# Variant notebook: a minibinder against Vsr

The target is the bacterial DNA mismatch repair protein Vsr.

Target sequence: MDAAVRERFRRQRRDGTQPETALRSELHRRGRRFRVQYPVPGLPRRRVDIAFTRHRVAVFVDGCFWHGCPDHFVPPIRNRDWWLAKIEANRLRDQDTDRVLRAAGWEPIRVWEHLAPGLMADVVERRLGQE

Starting binder: MAEELFRELVKFFGSERAARRFLRDFERVTGMTLEMFIRFADDFDLDNFFDLADEVKENRGGSRRETDRLYDRFLRSFR

Here is the predicted structure of the unmutated complex.
Amino acid sequence: MDAAVRERFRRQRRDGTQPETALRSELHRRGRRFRVQYPVPGLPRRRVDIAFTRHRVAVFVDGCFWHGCPDHFVPPIRNRDWWLAKIEANRLRDQDTDRVLRAAGWEPIRVWEHLAPGLMADVVERRLGQE
Amino acid sequence: MAEELFRELVKFFGSERAARRFLRDFERVTGMTLEMFIRFADDFDLDNFFDLADEVKENRGGSRRETDRLYDRFLRSFR
């Protein structure tokens, strides 16, 4: 596959997922300032989707399939055991990330991608207001 | 992005039929549709997907078992 094709799709993907981009736009519209793809303190290969560095709030927009949404995840029939183990491993990795963030004085917030952007932003701002 | 990627696969495999066969086999072996993959892939997953397409094209004429191993290896590369 042509290197130019590969780079084009990498650029499109690096713009963020549609739900993540929608949440960023809503938070901007509400006058909030934040960083995107911010490194997790102590785990530099892991990224916070939206970071409020002054508040020490770390927001993750969790995909329904990859993080095992109770409403929308249906394991594939093929490779079912592998998929169940993968989803469980993702959940354990999330728990570890949250533990490291909390130990560093950050509040992790996870919102499902299936929420409307206004609802996601409401959840985030409620946590920002507790400061 | 799914439609755009499908059009690139058509160019790459040389026909719509060949691209659809690739995606049918991808779904059959991995359990993912193209739309599921695109929604959740990172840059590493995208590069591995393009590598998979290259390997499948190079393995035309190989056994189904040999070709299916390429898709299985791709699935196991997810982080």
């Amino acid at each position: 596959m042509d290197a130019a094709v590969r780079e084009r799709f990498r650029r499109q993907r690096r713009d963020g997922t549609q739900p993540e981009t929608a949440l960023r736009s809503e938070l901007h519209r509400r006058g909030r300032r934040f960083r995107v793809q911010y490194p997790v303190p102590g785990l530099p290969r892991r990224r916070v989707d939206i970071a409020f560095t002054r508040h020490r709030v770390a927001v993750f927009v969790d995909g329904c399939f990859w993080h095992g949404c109770p409403d929308h995840f249906v394991p594939p029939i093929r490779n079912r055991d592998w998929w169940l183990a993968k989803i469980e491993a993702n959940r354990l990795r999330d728990q570890d990330t949250d533990r490291v963030l909390r130990a560093a004085g950050w509040e992790p917030i996870r919102v499902w991608e299936h929420l409307a952007p206004g609802l996601m932003a409401d959840v985030v701002e409620r946590r920002l207001g507790q400061e | 992005m799914a439609e755009e990627l499908f059009r690139e696969l058509v160019k790459f495999f040389g026909s719509e039929r060949a691209a659809r066969r690739f995606l049918r086999d991808f779904e059959r072996v991995t359990g993912m549709t193209l739309e599921m993959f695109i929604r959740f892939a990172d840059d590493f997953d995208l590069d591995n997907f393009f590598d998979l397409a290259d390997e499948v094209k190079e393995n035309r004429g190989g056994s189904r078992r040999e070709t299916d191993r390429l898709y299985d290896r791709f699935l196991r590369s997810f982080r």

Both the structures and the verdicts on binding below are computed; none of them is measured.

## Helix 1, the helix 3–4 loop and helix 4

The first variant carries E4K/A41G/D54N. It is predicted to leave the stability of the complex about where it was, so the starting design remains the incumbent. On helix 1, Glu4 has a salt bridge with target Arg8, a hydrogen bond to target Gln12 and packing against target Phe9; Lys4 keeps only the packing. In the loop, the backbone hydrogen bond from Ala41 to target Arg13 fades to a marginal contact with Gly41. On helix 4, Asn54 still bonds to the backbone of target Met1 but gives up Asp54's salt bridge with target Arg6. The contacts do not explain why these losses cost so little.

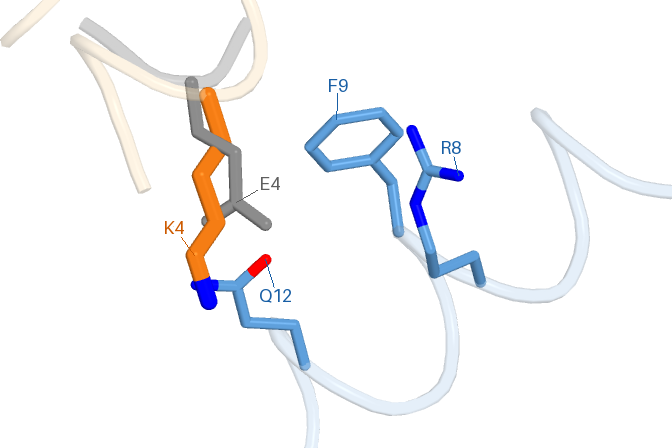
Close-up of E4K near target Arg8, Phe9 and Gln12, with the old side chain in gray, the new one in orange and the target's residues in blue. Throughout, dashed lines are the polar contacts of just the one model drawn; the description keeps to bonds found in a majority of the models.

## Helix 4 beside target Arg6 and Arg10

The next variant, D47Q/D51N, is predicted to stabilize the complex and becomes the incumbent. Asp47 starts with a salt bridge to target Arg10 and a backbone hydrogen bond to target Arg6. Gln47 keeps the backbone bond and adds a side-chain hydrogen bond to Arg6, while letting go of Arg10. Asn51 likewise trades a salt bridge with Arg6 for a hydrogen bond. Neutral amides may suit this site because they can bond to arginine while giving up less to leave water than a charged acid does. The binder's Arg39 also loses its salt bridge with target Glu113, and the two mutations are not separated.

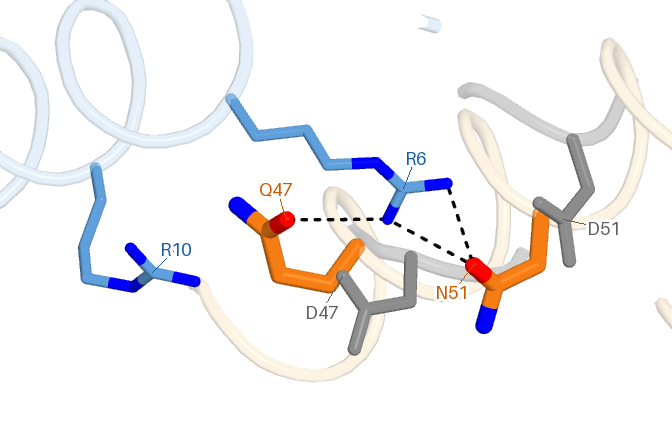
Close-up of D47Q/D51N with target Arg6 and Arg10.

Q47D/N51D/S77F puts both aspartates back and adds a phenylalanine on helix 5. This variant is predicted to destabilize the complex severely, and the incumbent stays. The model settles on no reliable pose, so the new contacts cannot be read. Gln47 and Asn51 both bond to target Arg6 beforehand, whereas Ser77 has no steady target contact. The starting design holds both aspartates in a readable pose, so Phe77, a much bulkier side chain, may contribute, but nothing here isolates it.

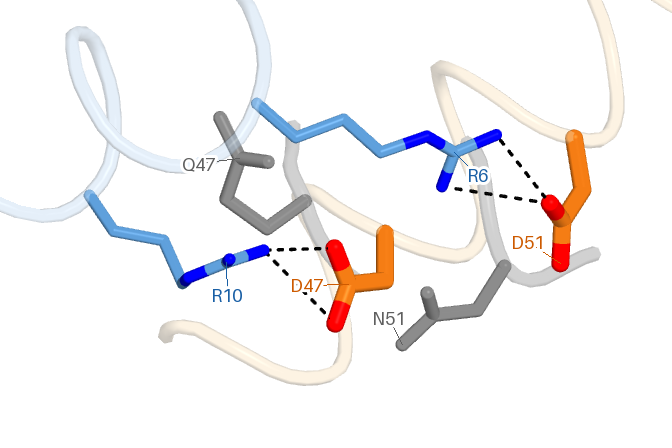
Close-up of Q47D/N51D with target Arg6 and Arg10.

Q47E tests a single position. The complex is again predicted to be strongly destabilized, and the incumbent is kept. Gln47 provides backbone and side-chain hydrogen bonds to target Arg6; with Glu47 the pose can no longer be trusted. Charge alone would seem to favor an acid beside arginines, so the contacts leave this result unexplained.

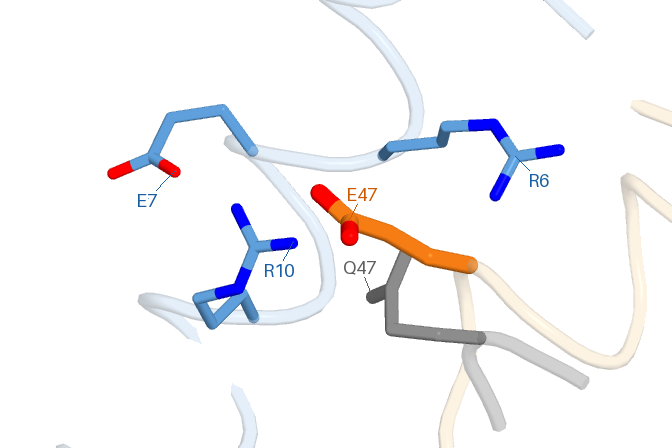
Close-up of Q47E, laid onto the earlier design's pose, with target Arg6, Glu7 and Arg10.

F50L is also a lone mutation. It is predicted to destabilize the complex by a large margin, leaving the incumbent in place. Phe50 packs against target Met1, Arg6 and Phe9, and the model finds no dependable arrangement for Leu50. A likely reason is that leucine is smaller and lacks the aromatic ring, so it fills less of the space between these residues.

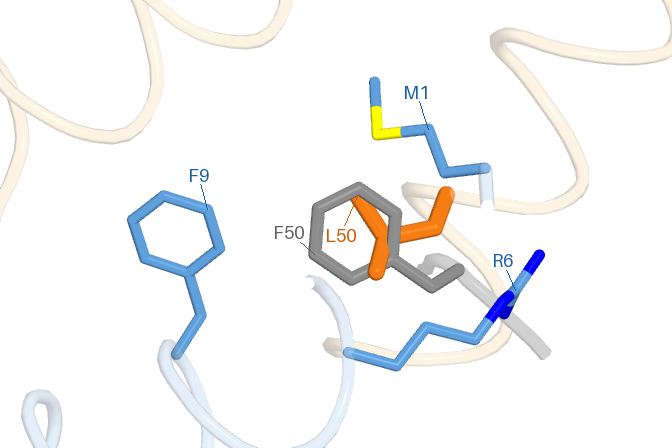
Close-up of F50L with target Met1, Arg6 and Phe9.

## The end of helix 3 near target Trp66

F40K/D45N changes the end of helix 3 and the start of helix 4. A large destabilization is predicted, and the incumbent does not change. Phe40 packs on target Phe65 and Trp66 and makes a backbone hydrogen bond to Trp66, while Asp45 only grazes Trp66. No trustworthy pose emerges for Lys40 or Asn45. Losing the aromatic ring may hurt, but the pairing leaves the responsible mutation unknown.

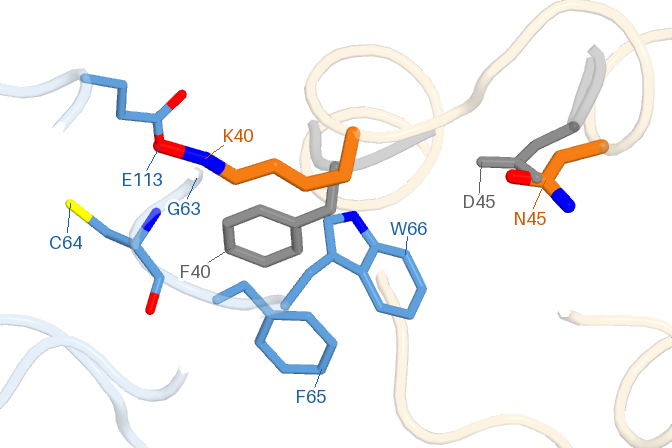
Close-up of F40K/D45N with target Gly63, Cys64, Phe65, Trp66 and Glu113.

## Helices 1 and 4 around target Phe9

E8L/F50I alters two helices that meet the same target phenylalanine. The variant is predicted to destabilize the complex, so the incumbent holds. Glu8 packs on target Val5, Arg8 and Phe9 and forms a salt bridge with Arg8; Leu8 keeps the packing on Val5 and Arg8 only. Ile50 still meets target Met1 and Arg6 but misses Phe9, and the binder's Met1 and Glu4 also lose their packing there. Leucine cannot replace the charge pairing, and isoleucine is smaller than phenylalanine, which together may account for the drop.

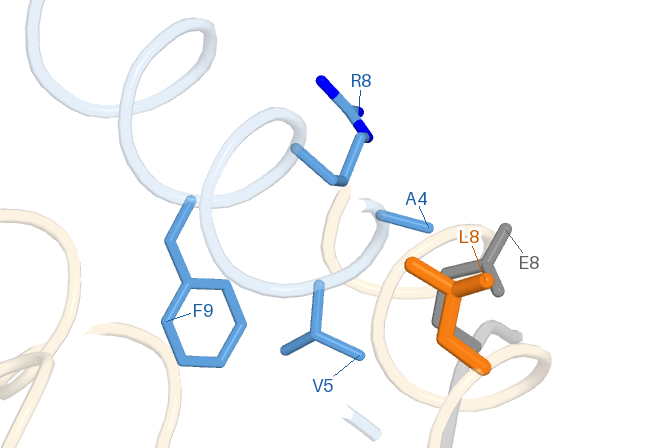
Close-up of E8L with target Ala4, Val5, Arg8 and Phe9.

## The loop and helix 3 facing the aromatic patch

M32L swaps one hydrophobic side chain for another in the loop before helix 3. It is predicted to stabilize the complex, and Leu32 enters the incumbent. Both Met32 and Leu32 pack on target Trp83, and the one other listed change is a loss, the backbone hydrogen bond from Phe40 to target Trp66. The contacts therefore do not account for the gain.

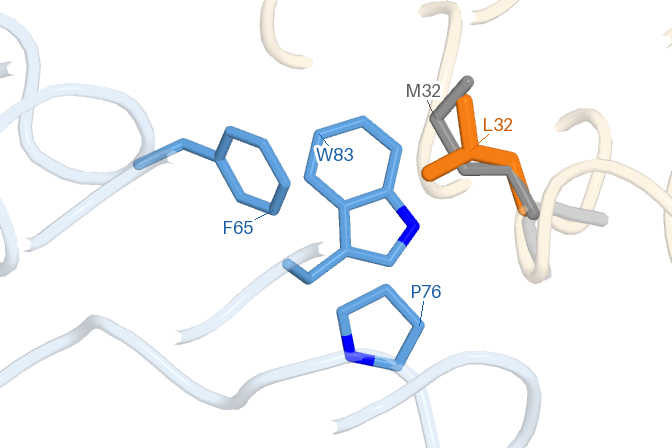
Close-up of M32L with target Phe65, Pro76 and Trp83.

F40R/L46V/Q47E spans helices 3 and 4. The prediction is a destabilized complex, and the incumbent survives. Phe40 packs on target Phe65 and Trp66; Arg40 keeps Trp66 but lies near the like-charged target Lys86. Val46 moves from target Phe9 to Arg13. Glu47 gains salt bridges with target Arg6 and Arg10, yet these do not rescue the variant. Elsewhere, the binder's Phe78 loses target Trp83 and Ile38 loses its backbone bond to Arg13. The smaller valine may weaken the hold on Phe9, but the mutations cannot be judged separately.

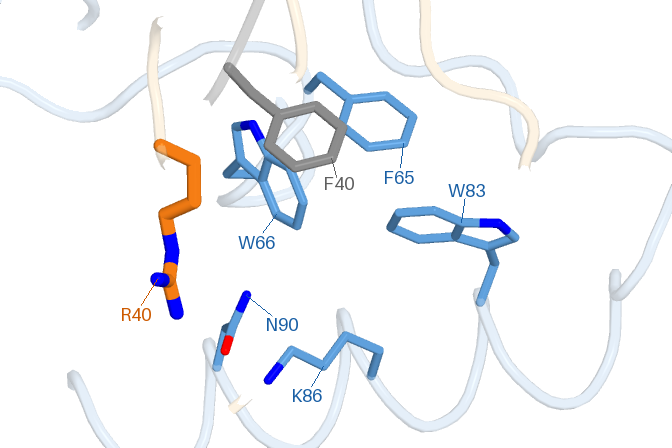
Close-up of F40R with target Phe65, Trp66, Trp83, Lys86 and Asn90.

I38V/F40R/A41N stays within helix 3 and the loop after it. This variant is predicted to stabilize the complex and becomes the incumbent. Val38 preserves the backbone hydrogen bond to target Arg13. Arg40 packs on target Trp66, again close to Lys86. Asn41 replaces Ala41's backbone bond to Arg13 with packing on target Arg13, Gly16 and Thr17, and the binder's Leu32 now reaches target Phe65 and Trp66. Asparagine's larger, polar side chain may help by covering more of this surface, though the three mutations arrive together.

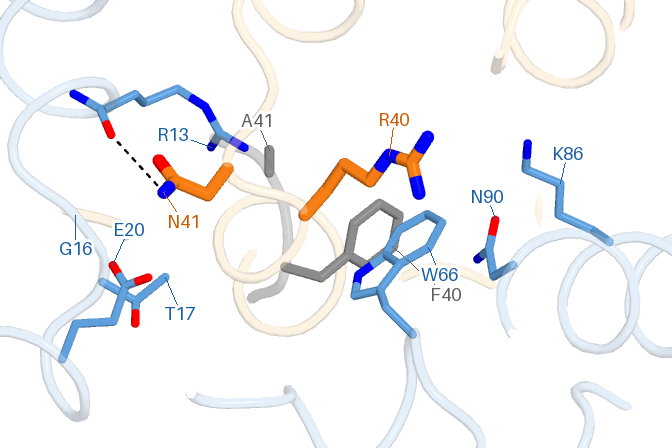
Close-up of F40R/A41N with target Arg13, Gly16, Thr17, Glu20, Trp66, Lys86 and Asn90.

R40Y/R76M places a tyrosine on helix 3 and a methionine on helix 5. It is predicted to destabilize the complex, and the incumbent is retained. Tyr40 moves away from the like charge of target Lys86, packs on target Phe65 and gains a backbone bond to Trp66. Met76 packs on target Trp82, which Arg76 only brushes. Against this, the binder's Leu32 loses both Phe65 and Trp66. Tyrosine's bulk may crowd Leu32 off the patch, but Met76 could matter too.

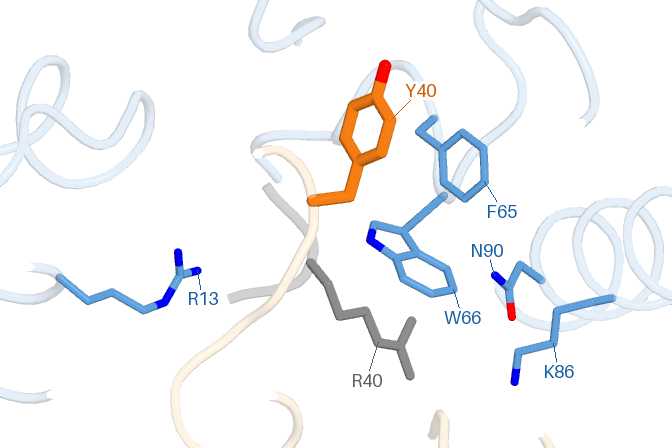
Close-up of R40Y with target Arg13, Phe65, Trp66, Lys86 and Asn90.

## Helix 2, the helix 3–4 loop and the C-terminal end

E27R/D42S removes two acids. A severe destabilization is predicted, and the incumbent stands. Glu27 has no steady target contact, and Asp42 comes only marginally near target Arg13; neither replacement has a pose worth reading. Ser42 lacks the negative charge that suits an arginine, but so slight a contact hardly explains so large a loss.

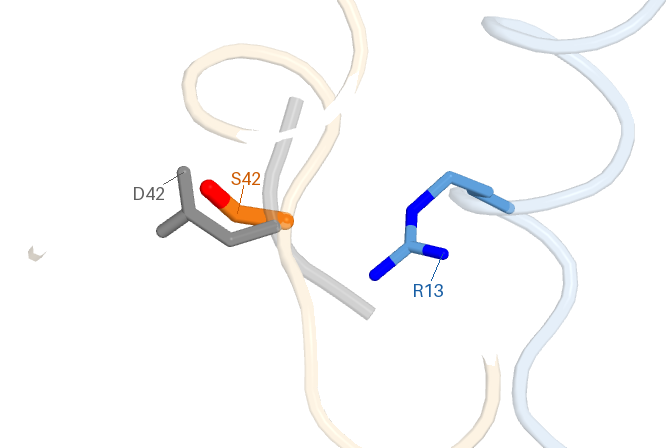
Close-up of D42S, laid onto the earlier design's pose, with target Arg13.

F44K/F78L changes helix 4 and the C-terminal loop. The variant is predicted to stabilize the complex and takes over as the incumbent. Position 44 has no steady target contact before or after. Leu78 packs on target Trp66, Trp82 and Trp83, just as Phe78 does. With the direct contacts so similar, the gain may come from putting a charged side chain rather than a greasy one where the target is not touched, but the pair is not split.

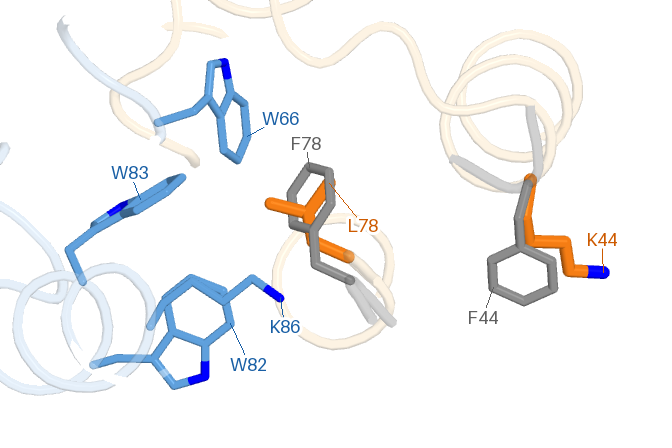
Close-up of F78L/F44K with target Trp66, Trp82, Trp83 and Lys86.

## Helix 4 against the start of the target chain

F50L/D54T revisits the contact with target Met1. It is predicted to destabilize the complex, and the incumbent remains. Leu50 packs on target Met1 and Arg6 but loses Phe9. Thr54 keeps the hydrogen bond to the backbone of Met1 but not Asp54's packing there or its salt bridge with Arg6. A smaller hydrophobic group and a missing charge both plausibly weaken this corner.

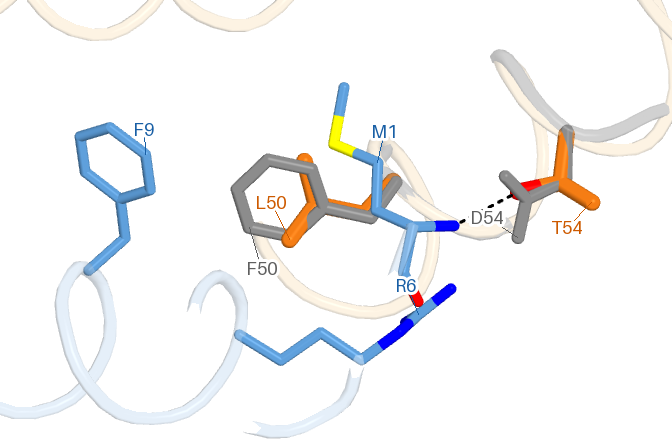
Close-up of F50L/D54T with target Met1, Arg6 and Phe9.

## Helices 3 and 4 among the target's charges

R39E/N51D introduces two acids. The complex is predicted to be destabilized, with no change of incumbent. Arg39 packs on target Thr17 and Pro19 and pairs with target Glu113; Glu39 instead sits near that glutamate with the same charge. Asp51 turns a hydrogen bond with target Arg6 into a salt bridge. Repulsion at Glu113 is the likelier problem, though the variant does not isolate it.

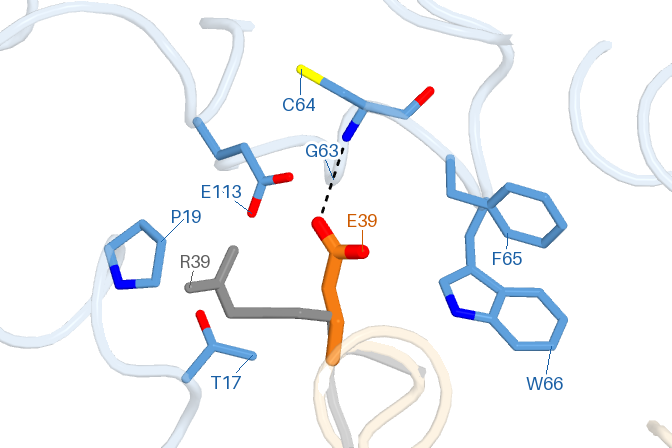
Close-up of R39E with target Thr17, Pro19, Gly63, Cys64, Phe65, Trp66 and Glu113.

R40L/D43Q/F50E touches helix 3 and helix 4. Predicted stability falls sharply, and the incumbent is unchanged. Arg40 packs on target Trp66, Asp43 packs on target Arg10 and Arg13 with a salt bridge to Arg10, and Phe50 packs on target Met1, Arg6 and Phe9. None of the replacements has a reliable pose. A charged glutamate is a poor stand-in for phenylalanine against Met1 and Phe9, but the share of each mutation is unknown.

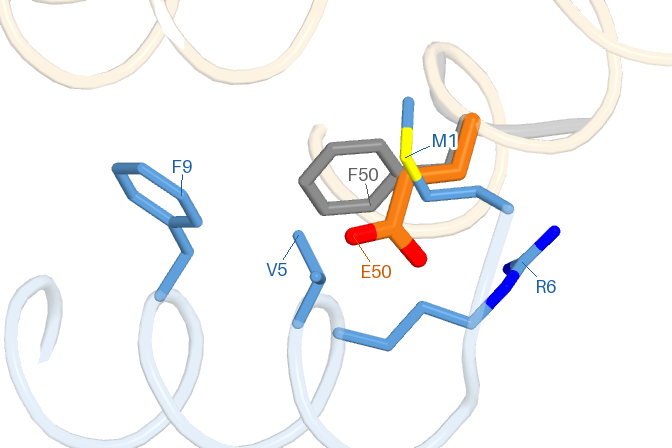
Close-up of F50E, laid onto the earlier design's pose, with target Met1, Val5, Arg6 and Phe9.

Q47A/L78F pairs helix 4 with the C-terminal loop. It is predicted to destabilize the complex, and the incumbent continues. Ala47 has only a marginal contact with target Arg6, where Gln47 makes backbone and side-chain hydrogen bonds. Phe78 keeps target Trp66 and Trp82 but loses Trp83, and the binder's Asp43 loses Arg10. Alanine has no polar group to offer Arg6, a probable part of the cost.

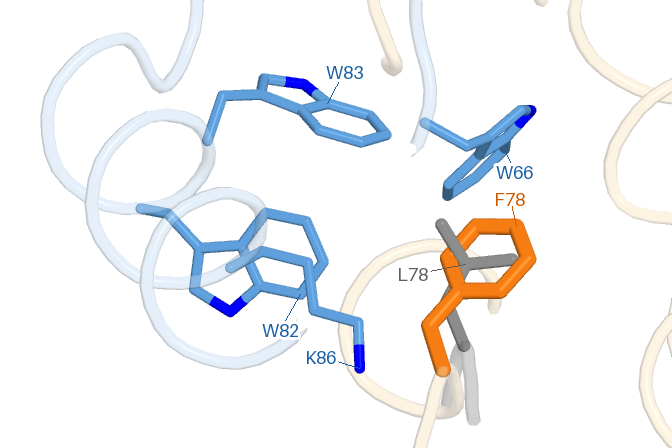
Close-up of L78F with target Trp66, Trp82, Trp83 and Lys86.

## Helix 4 and helix 2 away from the target

N48D adds a negative charge on helix 4. Predicted stability is about the same, and the incumbent is not replaced. Neither Asn48 nor Asp48 has a steady target contact, which fits the small effect. Nearby, packing on target Arg13 passes from the binder's Asp43 to its Leu46.

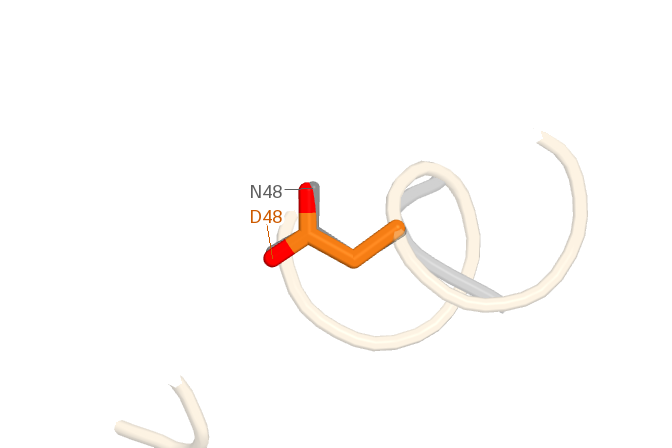
Close-up of N48D, where no target residue is close enough to be drawn.

F26L trims an aromatic side chain on helix 2. The complex is predicted to be about as stable as before, and the incumbent stays. Position 26 has no steady target contact in either form. The binder's Thr30 gains a backbone hydrogen bond to target Asn79, while Val29 loses its packing on target Arg78.

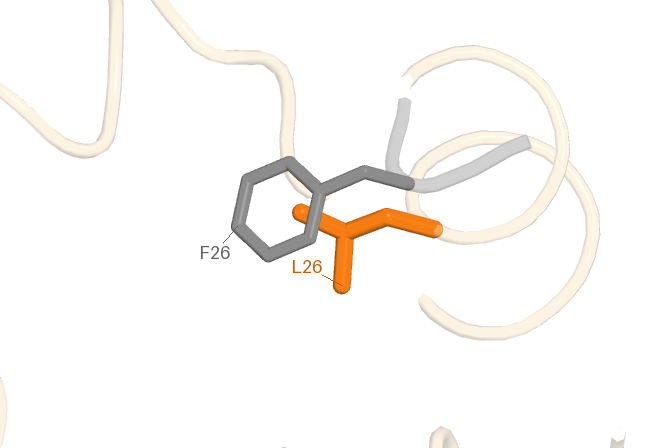
Close-up of F26L, where no target residue is close enough to be drawn.

The overall best is the F44K/F78L variant with everything it inherits: D47Q/D51N, M32L and I38V/F40R/A41N. It is predicted to be far more stable in complex than the starting design.

Final binder: MAEELFRELVKFFGSERAARRFLRDFERVTGLTLEMFVRRNDDKDLQNFFNLADEVKENRGGSRRETDRLYDRFLRSLR

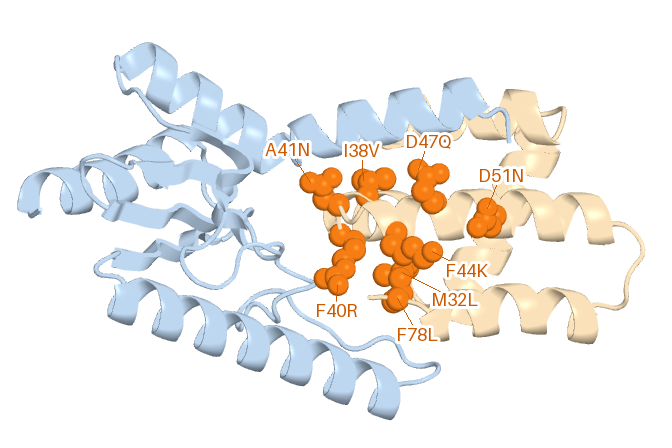
The whole final complex, with the target in pale blue, the binder in pale orange and the side chains that differ from the start as orange spheres.

## What this target wants from a binder

The predictions favor a large aromatic side chain at position 50, against target Met1, Arg6 and Phe9: leucine alone fails there, and isoleucine and glutamate appear only in losing variants. At position 47 they favor glutamine, a neutral partner for target Arg6. Glutamate alone fails, and alanine loses in company. Asparagine at 51 suits the same arginine, but its advantage over aspartate is never isolated.

Around the target's tryptophans, the predictions favor hydrophobic side chains at 32 and 78. Leucine beats methionine at 32 on its own evidence; at 78, leucine's edge over phenylalanine is entangled with other mutations. Position 40 is unsettled: arginine belongs to the best design but also to a losing variant, and it sits near target Lys86.

Charge should be matched locally. Arginine at 39 suits target Glu113, and acids at 8 and 43 suit target Arg8 and Arg10, though their replacements are tested only in combination. Asparagine at 41 covers target Arg13 and Thr17. What the predictions most clearly advise against is shrinking Phe50 or making Gln47 acidic. Positions 26 and 48, away from the target, tolerate the changes tried.